# Refining a minibinder against an HxlR-family regulator

Our target is a bacterial transcriptional regulator of the HxlR family.

Target sequence: MAKSPPKPGKKVRSSESGRPIMALLDLLGRRWALRIIWELREGPLRFRGLQEASGGLSPTLLNQRLRELREADAVELTDKGYRLTKDGEELFVVLAPLNDWAEKWALRTSNNEVT

Starting binder sequence: NEFLKKYYQEDVKAYKEVVNQYKEKKKQGKISEKQLSILKQLIEKVDELAEAVKNGDYDSAEEISILVDRIMAQ

Predicted complex (target, then binder):
Amino acid sequence: MAKSPPKPGKKVRSSESGRPIMALLDLLGRRWALRIIWELREGPLRFRGLQEASGGLSPTLLNQRLRELREADAVELTDKGYRLTKDGEELFVVLAPLNDWAEKWALRTSNNEVT
Amino acid sequence: NEFLKKYYQEDVKAYKEVVNQYKEKKKQGKISEKQLSILKQLIEKVDELAEAVKNGDYDSAEEISILVDRIMAQ
């Protein structure tokens, strides 16, 4: 049921080659994975705080996603809560413009439907 | 106060959902030794959390919540 977190050079459920970009896409394509990275952008959050920030996602799903992100070394647990690692912060920097693009894309689609 | 009580009651609820996930794995025979150890620790600490909330001891509730996060992260 639970799948191993993807890492570069490891066999993943959706990639037979171990190519790093495919492992990354598998990790980030898990439901809520991108949202969790986004919510940790401004510093550590405790489990419950992250659940609230994510709009109240299932605690069991949140726990599973955090474990996968920690195994990929994108997230770590500290005394102050869950935070992005150095690799996680670099990943967020790459992801932030993609989020901006998606926001603008959604506005263009919404305006076409309304008007 | 009522705001803090409700806040930490939601913590207890969320952690109990995780406990129930592990209990279901145990019932199905799909639980690893590490997960069984996590389950035993979670039951104990979530019960302590619930008791602290019942008693209005929100400083203890916060400290116990930190420990629960650590247990889940093993």

All structures here are modelled, and the binding effects estimated from them have not been tested by experiment.

## Helices 1 and 3 around target F47 and R48

We begin with V18→R in the binder's helix 1 and D69→W in its helix 3. Predicted affinity decreases sharply. In the parent sequence, our best design so far, V18 rests against target P59 and N63, while D69 forms a salt bridge with target R46 and a hydrogen bond to the backbone of target F47. The variant cannot be placed reliably on the target, and we cannot tell which substitution is responsible.

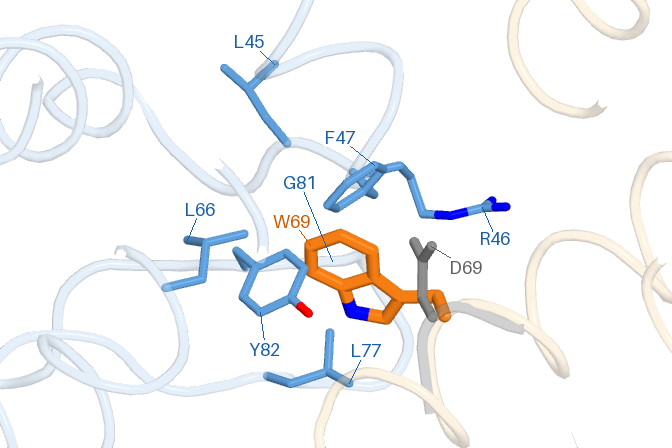
D69→W is laid onto the parent's pose near target R46, F47 and L77, with the old side chain gray, the new one orange and target residues blue. These views use one predicted model apiece and draw its polar contacts as dashes; the description keeps to bonds found in a majority of the models.

At the same positions, V18→S with D69→Q is predicted to be strongly deleterious. Again no dependable binding arrangement emerges. Serine gives up valine's nonpolar surface and glutamine cannot form a salt bridge, so the trouble may be lost chemistry as well as altered size. We keep the starting sequence.

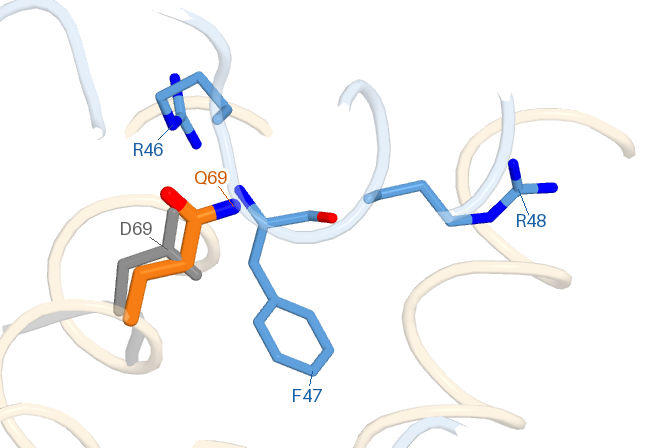
D69→Q is overlaid on the parent's pose beside target R46, F47 and R48.

Now take E10→N, in helix 1. The modelled interaction gets weaker, so E10 stays. Glutamate lies against target R48, whereas with asparagine the binder's placement becomes uncertain. Perhaps the shorter side chain cannot reach far enough.

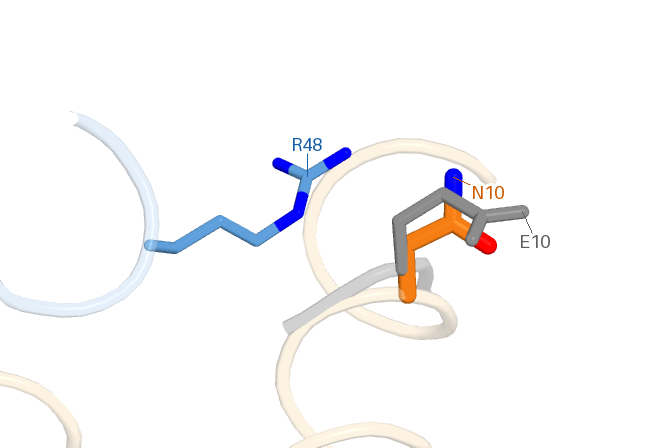
E10→N is shown with target R48.

## The target's P59–T60 and L77–D79 patches and their surroundings

Our next variant pairs Q21→E in helix 1 with R70→F in helix 3. It is predicted to boost binding greatly and becomes the parent sequence. Where Q21 simply touched target T60, E21 also meets P59 and hydrogen-bonds to both the backbone and side chain of T60, a role that suits a carboxylate. Binder F70 gives up arginine's salt bridge to target D79 but lays its ring across L77, T78 and D79.

Other contacts shift too. Binder A14 moves from target P59 to R48, I66 meets target D79, and the M72 backbone bonds to target N63, while binder E17 and A73 leave target P59 and L77, respectively. This comparison cannot divide the credit between the substitutions.

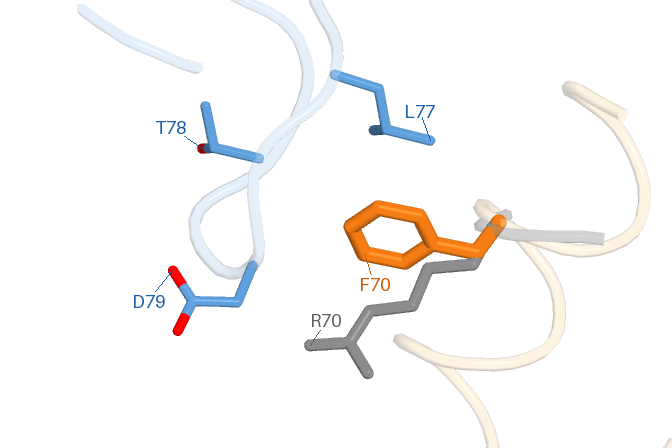
Binder R70→F is shown against target L77, T78 and D79.

With M72→L, near the end of helix 3, predicted affinity increases, and we carry leucine forward. Both residues nestle against target F47 and bond through their backbone to target N63, although a similar bond to target R67 is absent from this variant's model. No new contact explains the gain; the less flexible leucine may simply fit the aromatic ring better.

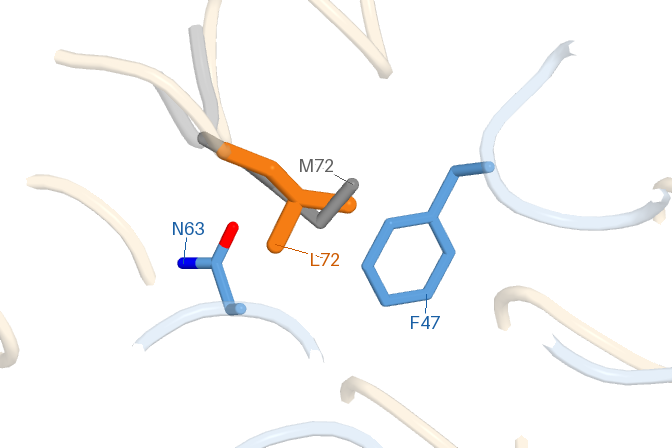
M72→L appears beside target F47 and N63.

Back in helix 1, Y7→W with E21→M is predicted to diminish binding, and we keep neither. W7 trades a backbone hydrogen bond to target R48 for contact with R48, G49 and E52. M21 still touches target T60 but loses glutamate's hydrogen bonds to S58 and T60. Binder Y22 and K25 also leave T60, while E17 gains target P59 and I66 gains target R46. The lost hydrogen bonds plausibly outweigh the added contacts.

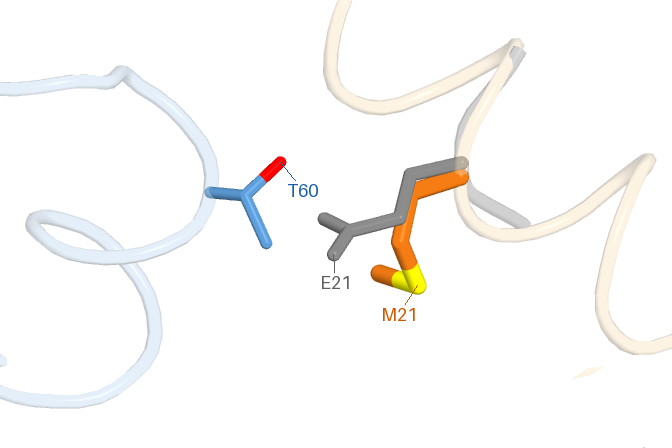
E21→M is shown near target T60, with the old binder laid onto the new pose.

## Helix 1 beside target R48 and T60

We return to position 10 with E10→K. This is predicted to be beneficial and joins the parent sequence. Glutamate by now only grazes target R48, whereas lysine settles against it. Because lysine and arginine are both positive, I infer that the long hydrocarbon stem matters more than charge pairing with R48, which also fits the asparagine result.

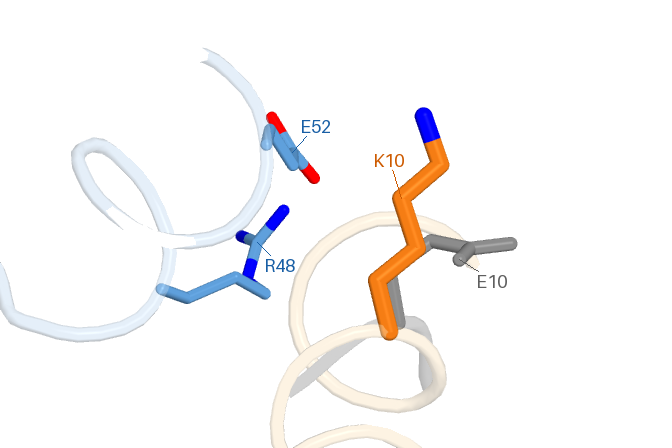
E10→K is drawn with target R48 and E52.

Next come K25→F in helix 1 and I71→V in helix 3. The modelled interaction gets much weaker, so both are dropped. Position 25 touches target T60 before and after, and neither residue at 71 makes a lasting target contact. The contacts leave this loss unexplained.

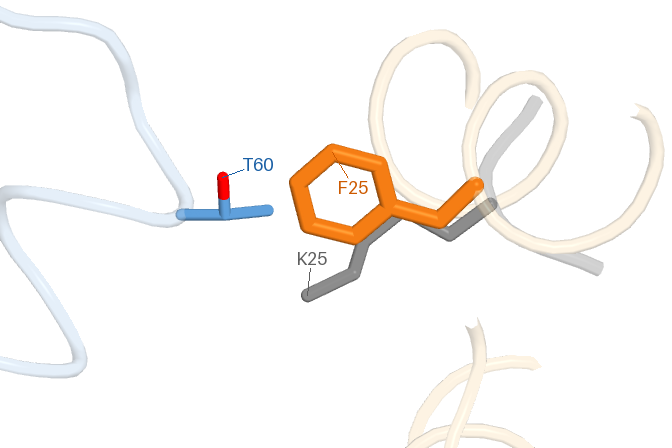
K25→F is shown next to target T60.

## Helix 3 and its neighbours in helix 1

For S65→A in helix 3, predicted affinity decreases, and serine stays. The hydrogen bond to target R46 comes from the binder's backbone and survives, so the contacts do not tell us why removing the hydroxyl matters.

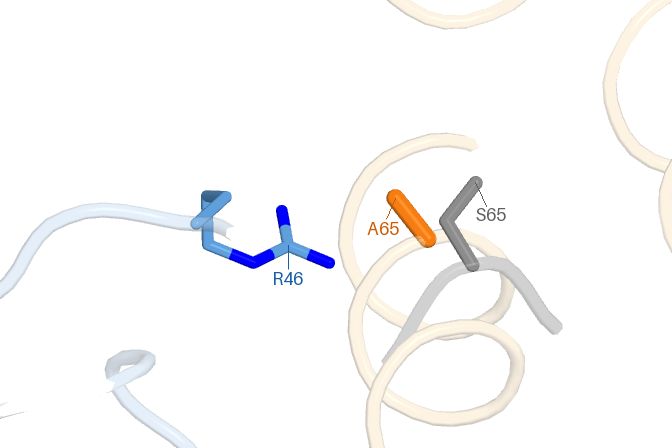
S65→A appears with target R46.

Combining Y15→W in helix 1 with A73→W in helix 3 is predicted to diminish binding severely. In the parent sequence, which we retain, Y15 leans on target F47 and the A73 backbone bonds to target R70. The variant yields no trustworthy complex. Crowding by either large ring is a possible cause.

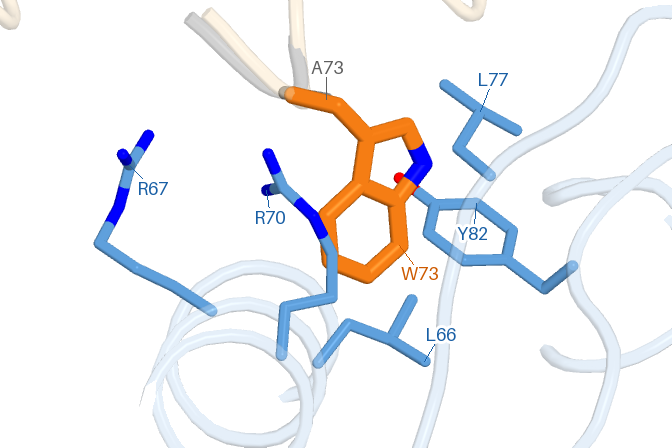
A73→W is superimposed on the parent's pose among target R67, R70, L77 and Y82.

The charge reversal E63→K, in helix 3, is predicted to be neutral and is not adopted. Neither side chain engages the target consistently, which probably explains the indifference.

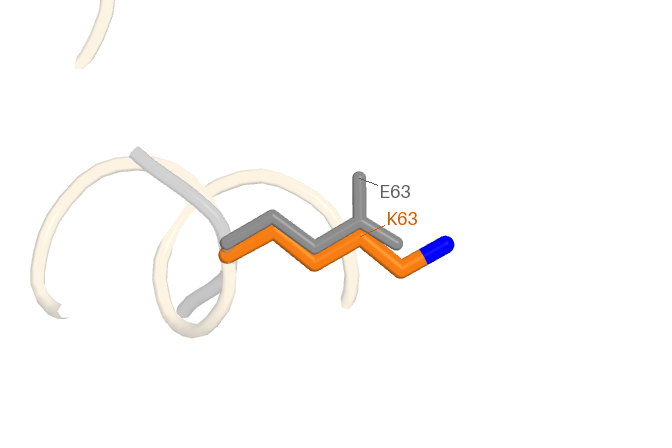
E63→K is shown with no target residue close enough to draw.

What about K25→F alone? Predicted affinity decreases steeply, so lysine remains. This substitution therefore does not need I71→V to do harm. Yet contact with target T60 persists, and binder I66 even gains target R46. The contacts offer no explanation, though a flexible, charged residue may suit this polar neighbourhood better than a ring.

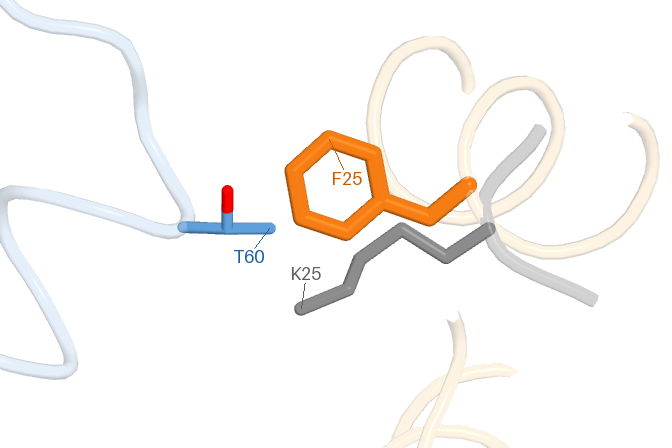
The single substitution K25→F is drawn beside target T60.

## Side chains facing target D79, T60, F47 and R48

In helix 3, F70→E is predicted to be highly deleterious, and we keep phenylalanine. Its ring covers target L77, T78 and D79, while the glutamate variant has no well-defined position on the target. Glutamate would offer L77 less nonpolar surface and could repel D79.

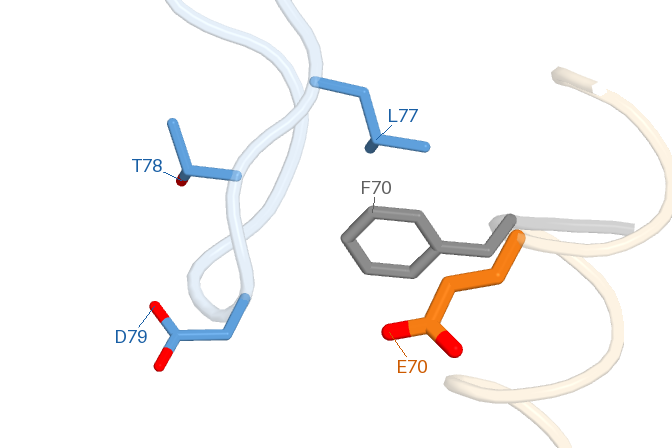
F70→E is shown with target L77, T78 and D79.

With E21→F in helix 1, the modelled interaction gets far weaker, and glutamate stays. E21 lies against target S58, P59 and T60 and hydrogen-bonds to T60. Phenylalanine merely touches T60, and binder Y22 loses its contact there. Together with the methionine variant, this suggests that hydrophobic bulk cannot replace a hydrogen-bond acceptor here.

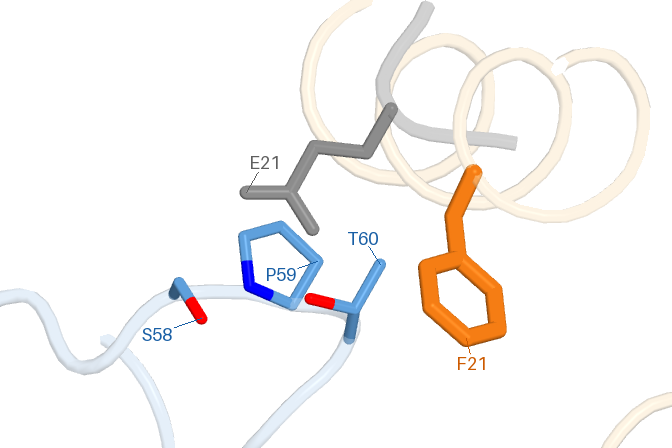
E21→F appears alongside target S58, P59 and T60.

L72→T, in helix 3, is predicted to diminish binding greatly and is set aside. Leucine presses against target F47 and N63, with backbone bonds to N63 and R67 in the current model. Threonine only brushes target N63, R67 and Y82, and binder Y22 again leaves target T60. Threonine is probably too short and polar to cover F47 as leucine and methionine do.

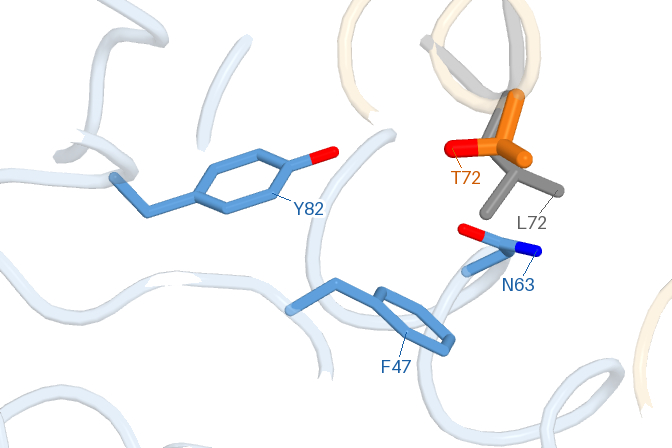
L72→T is drawn near target F47, N63 and Y82.

For D11→Q in helix 1, predicted affinity decreases markedly, so aspartate is retained. D11 sits against target R48 and forms a salt bridge with it; with glutamine, the binding arrangement is unresolved. Loss of the negative charge is the likely reason.

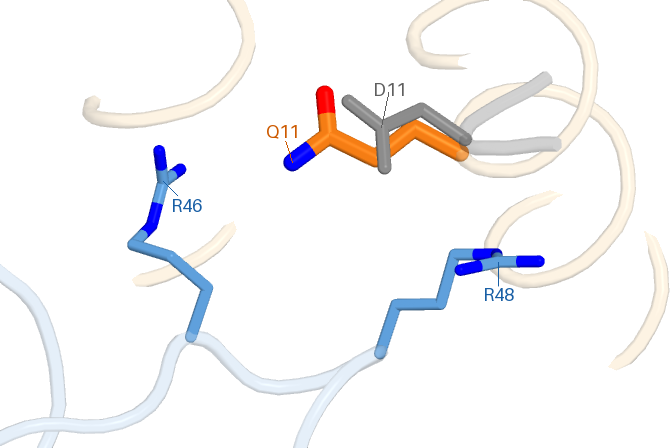
D11→Q is shown with target R46 and R48.

## The interface as a whole

The best design carries E10→K, Q21→E, R70→F and M72→L. Its interface is modelled with confidence, and its predicted binding is far stronger than at the start.

Final binder sequence: NEFLKKYYQKDVKAYKEVVNEYKEKKKQGKISEKQLSILKQLIEKVDELAEAVKNGDYDSAEEISILVDFILAQ

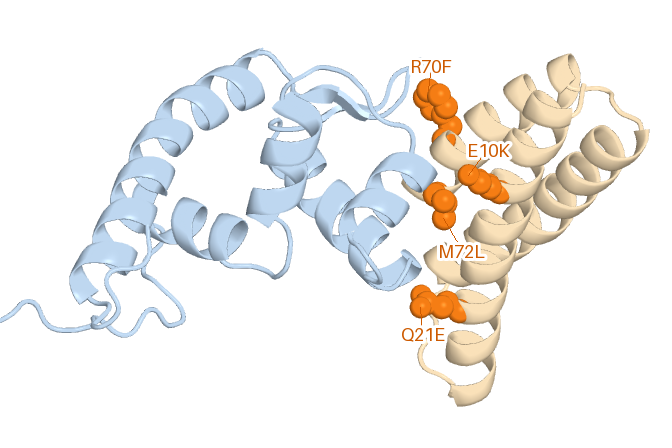
The whole final complex has the target in pale blue, the binder in pale orange and the side chains that differ from the start as orange spheres.

So what does this target want? The predictions favor carboxylates at particular binder positions: D11 against target R48, E21 hydrogen-bonded to target T60, and probably D69 against target R46, although D69 changes only alongside V18. They also favor an aromatic ring at binder position 70 across target L77–D79, and leucine at 72 against target F47. Binder Y15 and V18 add contacts with target F47 and P59, though neither is tested alone. Among the residues tried, lysine is preferred at binder positions 10 and 25, and serine at 65.

The predictions argue against neutralizing those carboxylates, placing phenylalanine at 21 or 25, putting an acid at 70, or using a short polar residue at 10 or 72. Every variant that adds tryptophan also lowers predicted affinity, though each carries a second substitution.